The target is a DsrH family protein from Methanothrix.

Target sequence: MSSVFILTKPPGNPRAELCLRMLSRNFRLYLLGDGVYNILSGCLGGAEGEIFAFTQDLRERGVSAAGIKELDDYSVMVDDIMDAGSVFAF

Starting nanobody (VHH), numbered sequentially along the chain: QVQLVETGGGLVQAGGSLRLSCATSGFTGDFLIEGWYRQAPGKERELVASIIDGRYLHYADSVKGRFTISRDNAKNTISLEMNSLKPDDTAVYYCNIVTAGPRAENNWGQGTQVTVSS

Computed backbone of the complex, before any changes:
């Protein structure tokens, strides 16, 4: 069973730190808005889950996807949230 | 405590319009997702429209160009304007809010019936 995590806060924000500590095996993490800055901090390396970011958010902030799965439609996240067993948003 | 109250459903002829409203109260945090879902008899509940992170709009393909979701922060309401209604739009419509926080809370209204006659 996988959990869906949605992270909107940049590195250093206490909610972002809490989100990253709560990641377990088989998670699906969506980086939304300022959340994409977490790609740059290196804290996502070695995680055993799927991590997604959105093209619009990346481009607005000048952040490279750096191997993170890049999506161009928020509907994928919305559908995933509604099908998930657990959802956590930060 | 938290409440979601849908209004505005009813019976309308094909081609008509309805405006659904969802009054929100008792919430103490930011909204991550605000949405409208519908469930027709014998079908699974489906997403109709949503507002993500207060600014990104999403619509199901079946309603694009006909339905508009909006939020009125002064009145704490989420609205769905439905135009050019079709019999296939007949369903119970539910308001939905997913809150931000360490554990996102998924909140649903009781639903309002929309019936579109041919």
């Amino acid at each position: 069973m996988s959990s869906v995590f949605i992270l909107t806060k940049p590195p250093g924000n206490p909610r972002a730190e809490l989100c990253l500590r709560m990641l377990s095996r088989n998670f699906r993490l969506y980086l939304l808005g300022d959340g994409v800055y977490n790609i740059l901090s290196g804290c996502l390396g070695g995680a055993e889950g799927e991590i997604f970011a959105f093209t619009q958010d990346l481009r607005e902030r000048g952040v490279s996807a750096a191997g993170i799965k890049e999506l161009d439609d928020y509907s994928v996240m919305v559908d995933d949230i509604m099908d998930a067993g657990s959802v956590f948003a930060f | 405590q938290v409440q979601l109250v849908e209004t505005g459903g009813g019976l309308v002829q094909a081609g008509g319009s309805l405006r659904l409203s969802c009054a929100t109260s008792g919430f103490t945090g930011d909204f991550l997702i605000e949405g409208w879902y519908r469930q027709a008899p014998g079908k699974e509940r489906e997403l109709v429209a949503s507002i993500i992170d207060g600014r990104y709009l999403h619509y199901a393909d079946s309603v694009k160009g006909r339905f508009t979701i909006s939020r009125d922060n002064a009145k704490n309401t989420i609205s769905l304007e439905m135009n050019s209604l079709k019999p296939d739009d007949t369903a119970v419509y539910y308001c939905n809010i997913v809150t931000a926080g360490p554990r996102a809370e998924n909140n649903w209204g009781q639903g309002t019936q929309v019936t579109v006659s041919s």

All structures and outcomes here were computed, and none was confirmed by experiment.

The first candidate was P102G in the binder's CDR3, where the proline only grazed the target's Leu18, Met22 and Phe88 to Phe90. Predicted binding was essentially unchanged, and the starting design remained the current lead. Glycine made only glancing contact with the target's Val87 and Phe88, suggesting that the ring contributed little in this pose.

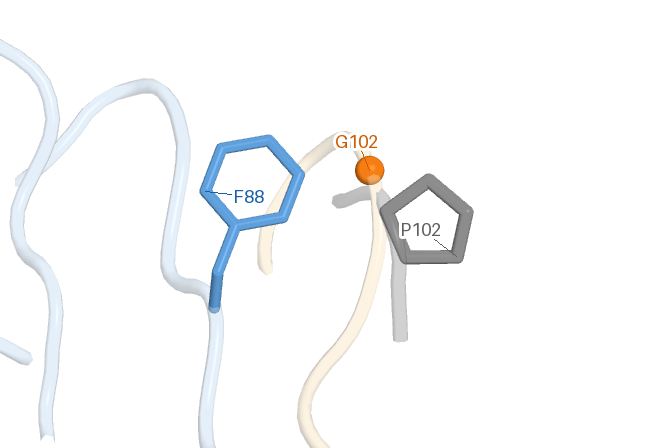
P102G beside target Phe88, with the old binder laid onto the new pose, the old side chain gray, the new one orange and the target blue. Throughout, dashed lines are the polar contacts of just the one model drawn; the text counts only contacts that most of the models share.

A100V enlarged a nearby CDR3 alanine that just brushed the target's Ala89. The mutation was predicted to be neutral and was not kept. Valine packed against the target's Phe90, but the binder's Leu32 lost target Ala89 and its Ile52 lost target Met77, so the gain and the losses may have cancelled.

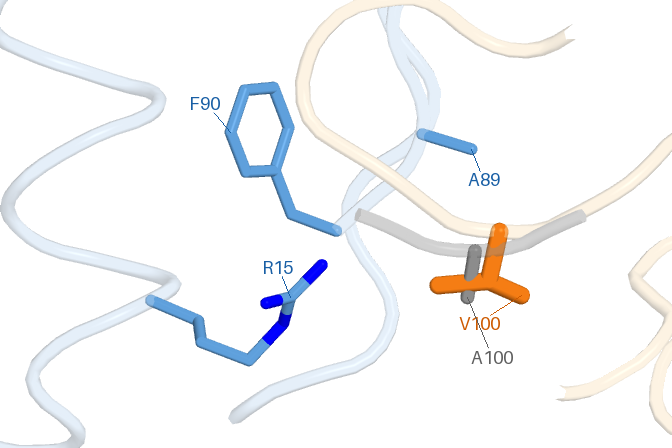
A100V with target Arg15, Ala89 and Phe90.

In CDR2, R55W replaced an arginine that lay close to another positive charge, the target's Arg61. This candidate ranked worse and was dropped. It could not be placed reliably on the target, leaving no contacts to explain the result. Removing an apparent repulsion was not enough, at least with a bulky aromatic as the replacement.

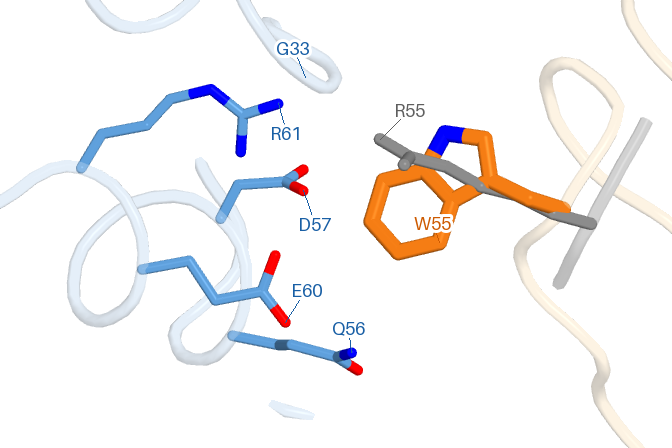
R55W with target Gln56, Asp57, Glu60 and Arg61.

Next door, Y56W exchanged a tyrosine that hydrogen-bonded to the target's Asp57 and packed against its Tyr74. The candidate was expected to be a stronger binder and became the current lead. Tryptophan gave up the hydrogen bond but lay against the target's Thr8, Leu32 and Tyr74, a largely nonpolar patch that plausibly suited the broader ring.

The pose also shifted. The binder's own Leu32 left target Ala89 and picked up Ile81 and Val87, its Val98 reached target Met82, and its Arg55 moved away from target Arg61. The backbone of binder Gly101 now paired with target Val87 instead of Ala89. The benefit may therefore have come from the whole rearrangement as well as from the ring.

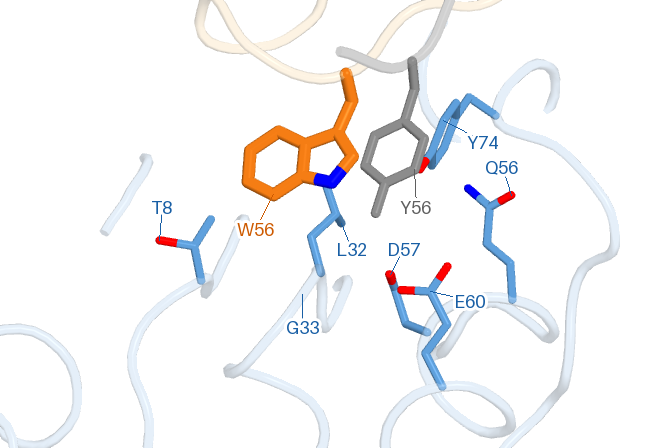
Y56W with target Thr8, Leu32, Asp57 and Tyr74.

L57Q put a polar side chain in place of a CDR2 leucine that had only marginal contact with the target's Tyr74. It ranked about level with the current lead and was not carried forward. Glutamine was just as peripheral, so the interface probably depended little on this side chain.

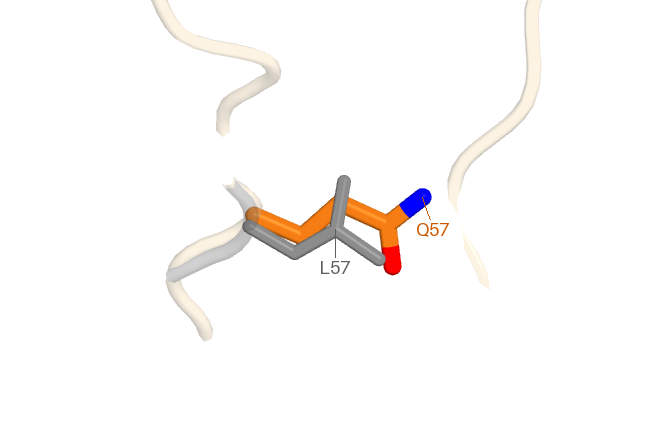
L57Q, with no target residue near enough to be drawn.

The small CDR2 serine changed by S50L sat at the fringe of contact with the target's Val78. Predicted binding was sharply reduced, and the serine stayed. No dependable pose emerged. The binder's Leu47 and Ile52 already packed on that valine, and there may have been no room for another leucine.

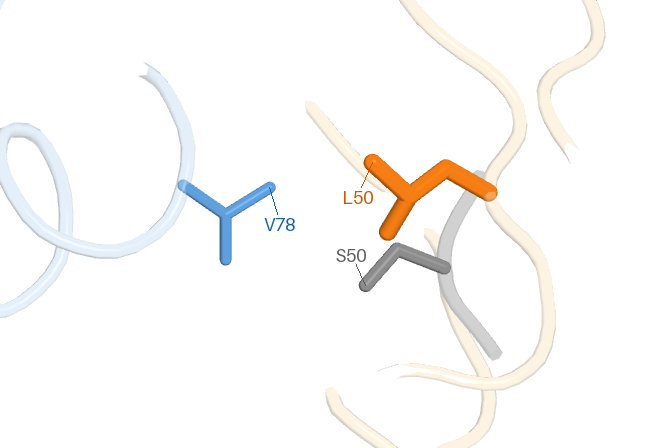
S50L beside target Val78.

V98F introduced an aromatic ring in CDR3 where valine rested on the target's Met82. This candidate ranked lower and was set aside. Phenylalanine itself reached further, touching the target's Ile81, Met82 and Val87, and binder His58 gained a hydrogen bond to target Asp73. However, the binder's Asn96 and Trp108 both came off Met82, and its Ala104 lost a backbone hydrogen bond with target Gly85. The ring seemed to win its contacts by displacing its neighbours.

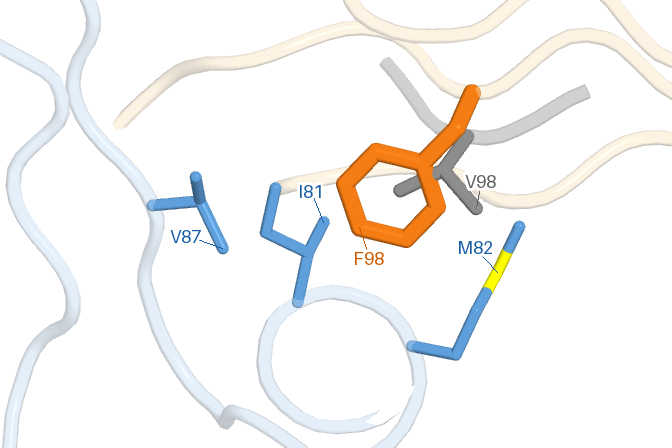
V98F with target Ile81, Met82 and Val87.

G101L added a side chain to the CDR3 glycine whose backbone hydrogen-bonded to that of Val87, in a strand of the target. The candidate was expected to be a much weaker binder and was discarded. With no trustworthy pose the cause was uncertain, but glycine can adopt backbone angles that other residues find costly, and the pairing may have relied on that freedom.

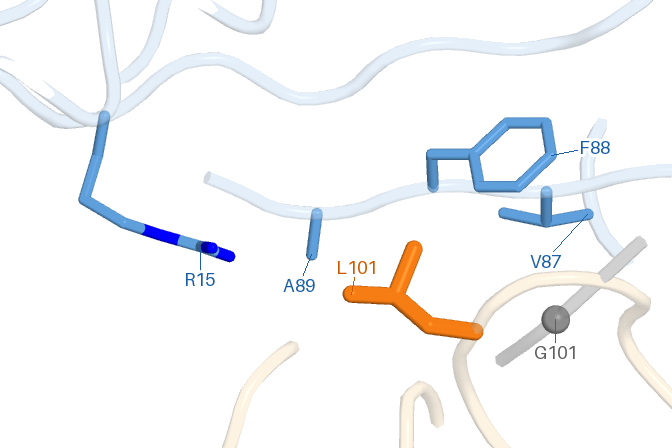
G101L laid onto the earlier design's pose, with target Arg15, Val87, Phe88 and Ala89.

P102A returned to the CDR3 proline, which since the shift in pose had packed on the target's Phe88 and made a backbone hydrogen bond to its Ser86. The mutation was predicted to be strongly deleterious, so proline was retained. The alanine variant had no convincing placement. Glycine had been tolerated when this residue was scarcely engaged, so the ring probably became important only once it lay against Phe88.

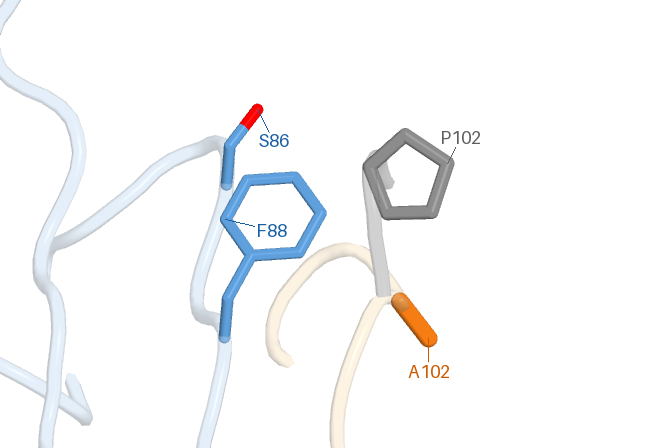
P102A laid onto the earlier design's pose, with target Ser86 and Phe88.

G101S placed a small polar residue at the glycine paired with the target's Val87. It ranked far worse than the current lead, which stood. The complex could not be modelled with confidence, but the result suggested that the trouble with leucine went beyond its bulk or hydrophobicity.

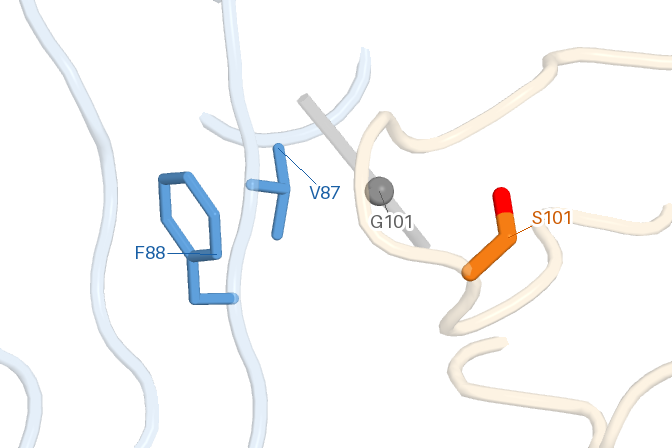
G101S with target Val87 and Phe88.

G101A added just a methyl group at the same backbone contact with target Val87. Predicted binding was greatly reduced, and the mutation was left behind. Again the pose was unresolved. Sensitivity to so small an addition was consistent with a loop conformation that favored glycine.

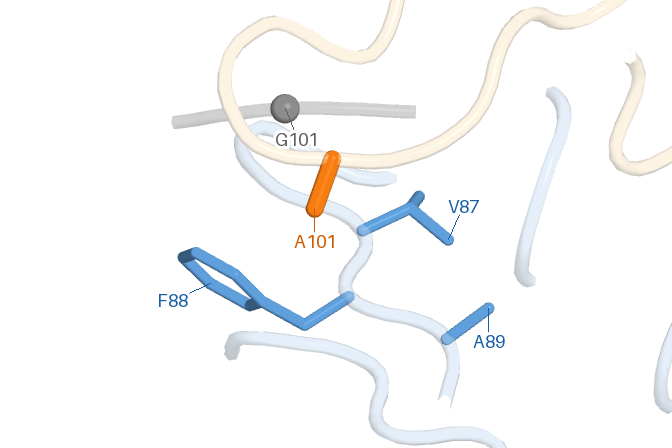
G101A with target Val87, Phe88 and Ala89.

In CDR1, I33F replaced an isoleucine that packed against Ile81 on a target helix. The candidate ranked much lower and was not adopted. It gave no reliable structure of the complex. Both side chains are hydrophobic, so shape was the likelier problem, with a flat, larger ring perhaps unable to fit where the branched chain had.

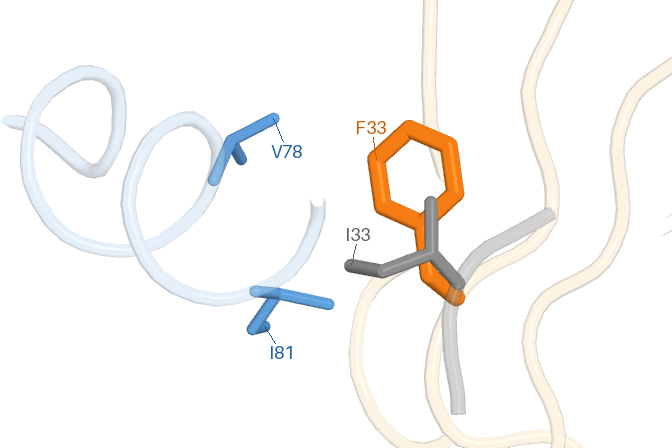
I33F with target Val78 and Ile81.

H58K changed a CDR2 histidine that lay across the target's Asp73, Tyr74 and Ser75. This was expected to be a far weaker binder, and histidine was kept. No credible pose showed where the lysine went. Although a positive charge might look attractive near an aspartate, a flexible chain may have been a poor substitute for the ring's compact packing.

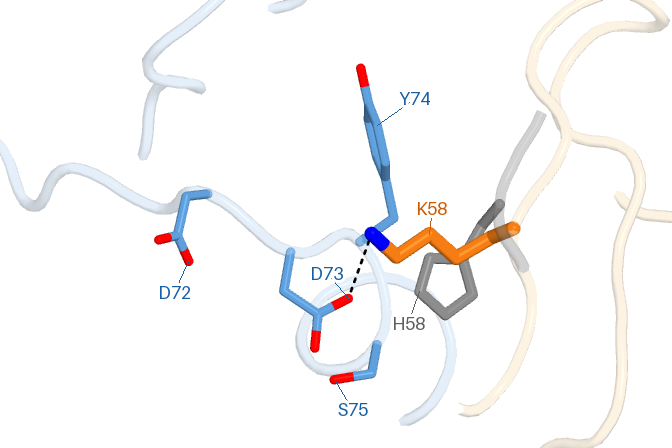
H58K with target Asp72, Asp73, Tyr74 and Ser75.

G101P put the most constrained residue in place of the glycine bonded to the backbone of target Val87. It was predicted to be highly deleterious and went no further. The binder's position was left uncertain. Proline restricts the backbone and has no amide hydrogen to donate, and either property could have disrupted pairing with the strand.

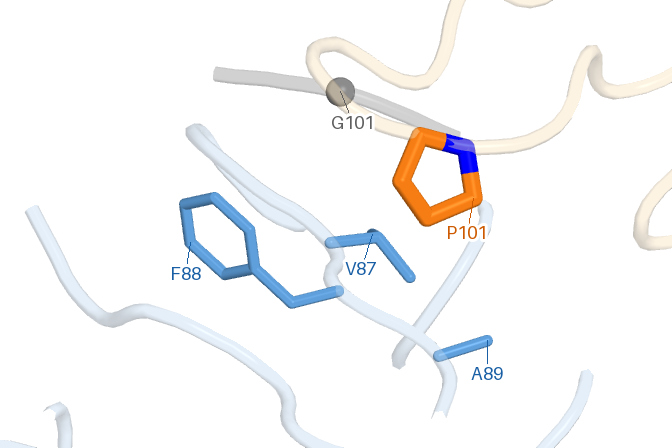
G101P with target Val87, Phe88 and Ala89.

One residue earlier, A100P replaced an alanine that now only skimmed the target's Val87. Predicted binding was greatly improved, and this candidate, carrying Y56W+A100P, became the current lead. Proline touched Val87 no more than alanine had, but further along the loop binder Asn106 gained a hydrogen bond to the backbone of target Met82. Direct contact did not explain so large a gain. More likely the ring held CDR3 in a shape suited to the target, which valine, tried in the original pose, would not have enforced.

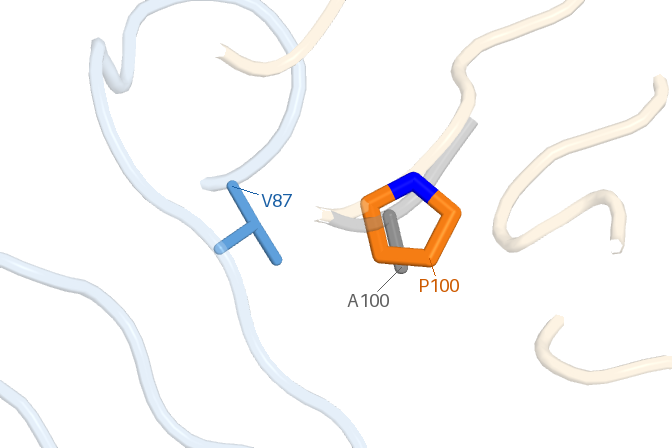
A100P beside target Val87.

L32V shortened the binder's CDR1 leucine, which packed against the target's Ile6, Ile81 and Val87. It ranked worse, so leucine remained. Valine kept no consistent contact with the target. The binder's Phe31 picked up target Ile6 and Ala89, and its Pro100 settled on Val87, but the hydrogen bond from binder Asn106 to target Met82 disappeared. The new packing apparently could not replace leucine's reach into this hydrophobic patch.

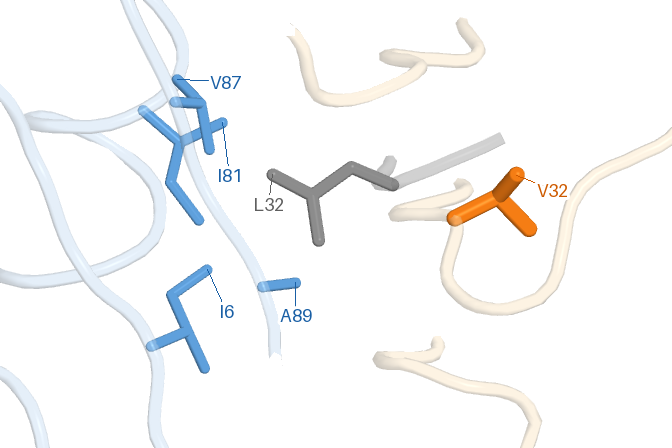
L32V with target Ile6, Ile81, Val87 and Ala89.

G101F, made with Pro100 now beside it, set an aromatic ring on the glycine that paired with target Val87. The candidate ranked far below the current lead and was dropped. It yielded no well-defined pose, and the presumed need for glycine's backbone freedom seemed to persist in the stiffer loop.

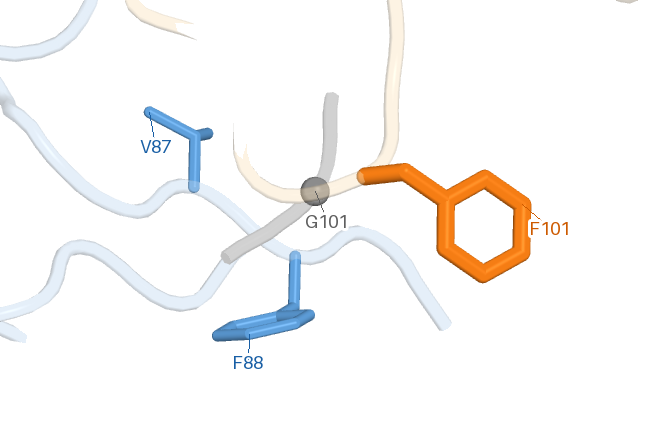
G101F laid onto the earlier design's pose, with target Val87 and Phe88.

A104K lengthened a CDR3 alanine that packed on the target's Val87 and shared a backbone hydrogen bond with its Gly85. The mutation was predicted to be beneficial and joined Y56W+A100P in the current lead. Lysine kept the Gly85 bond, packed along the target's Ala84, Ser86 and Val87, and hydrogen-bonded to the backbone of its Ile81, Met82 and Ala84, while binder Val98 lost contact with target Ile81. A target helix ends here, and the carbonyls at a helix's C-terminal end are good partners for an ammonium group. Lysine probably acted as a cap, with its long aliphatic stem supplying the packing.

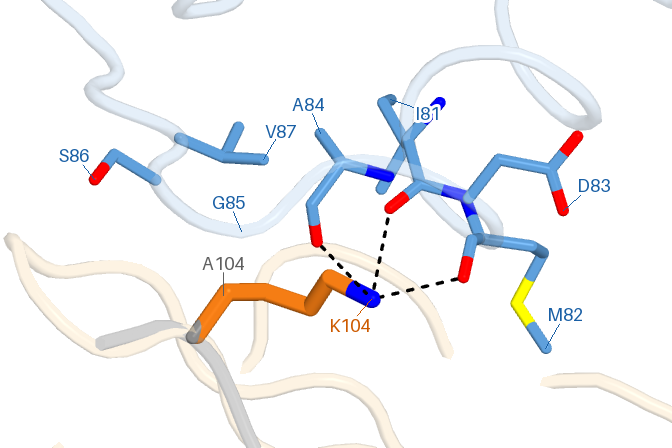
A104K with the target stretch from Ile81 to Val87.

G101T brought a branched, hydroxyl-bearing residue to the glycine facing the backbone of target Val87. Predicted binding was reduced, and the current lead was unchanged. Threonine preserved the backbone pairing, added a further hydrogen bond to the Val87 backbone and packed on target Phe88. Meanwhile binder Val98 traded target Met82 for Ile81, and binder Lys104 stopped packing on target Ser86. A side chain could thus be accommodated, though seemingly at a cost to the loop's fit. The penalty was milder than for the other replacements, but only threonine was tried with Lys104 present, so the difference could not be assigned to threonine itself.

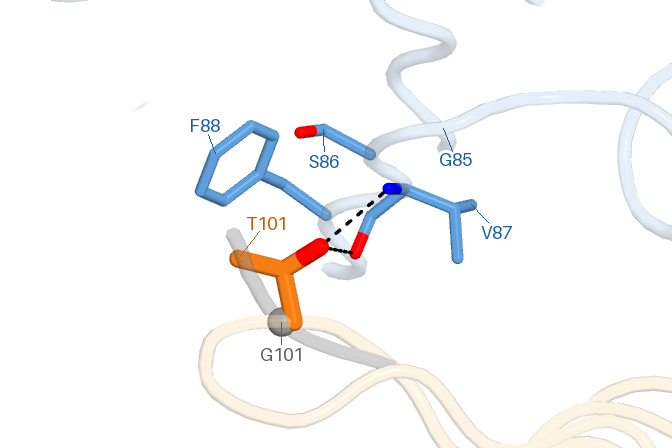
G101T with target Gly85, Ser86, Val87 and Phe88.

The best design overall was Y56W+A100P+A104K, which ranked far higher than the starting nanobody and had a confidently predicted interface.

Its sequence: QVQLVETGGGLVQAGGSLRLSCATSGFTGDFLIEGWYRQAPGKERELVASIIDGRWLHYADSVKGRFTISRDNAKNTISLEMNSLKPDDTAVYYCNIVTPGPRKENNWGQGTQVTVSS

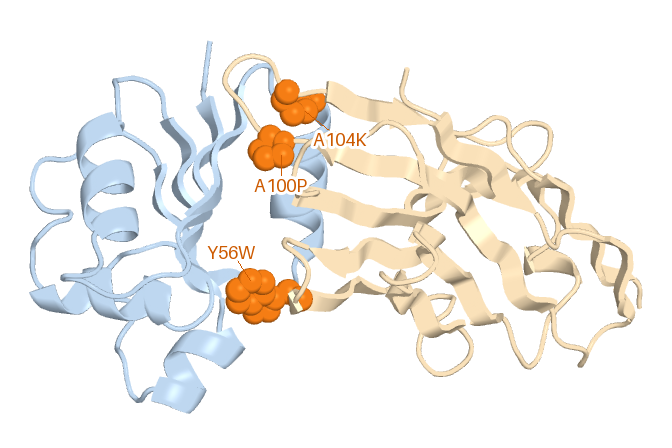
The whole final complex, with the target pale blue, the binder pale orange and the side chains that differ from the start as orange spheres.

The predictions favored a binder that covered the target's helical face from Tyr74 to Met82 with closely fitted, mostly hydrophobic side chains. In CDR2 that meant tryptophan at 56 against target Thr8, Leu32 and Tyr74, histidine at 58 over Asp73 to Ser75, and a small residue at 50. In CDR1 it meant leucine at 32, long enough to reach target Ile81 and Val87, and isoleucine at 33 against Ile81. The binder's Leu47 and Ile52 covered target Val78, while its Tyr37, Asn96, Val98, Asn106 and Trp108 surrounded target Met82, although of these only Val98 was varied.

Along the target's Gly85 to Phe88, the predictions favored a precisely shaped CDR3, with proline at 100 presumably setting the loop, glycine at 101 pairing with Val87, proline at 102 resting on Phe88, and lysine at 104 reaching the backbone at the helix end. Position 57 tolerated a polar residue. The changes to avoid in the binder were added bulk at 33, 50, 55 or 98, a shorter chain at 32, lysine at 58, loss of the engaged proline at 102, and every replacement tried for Gly101.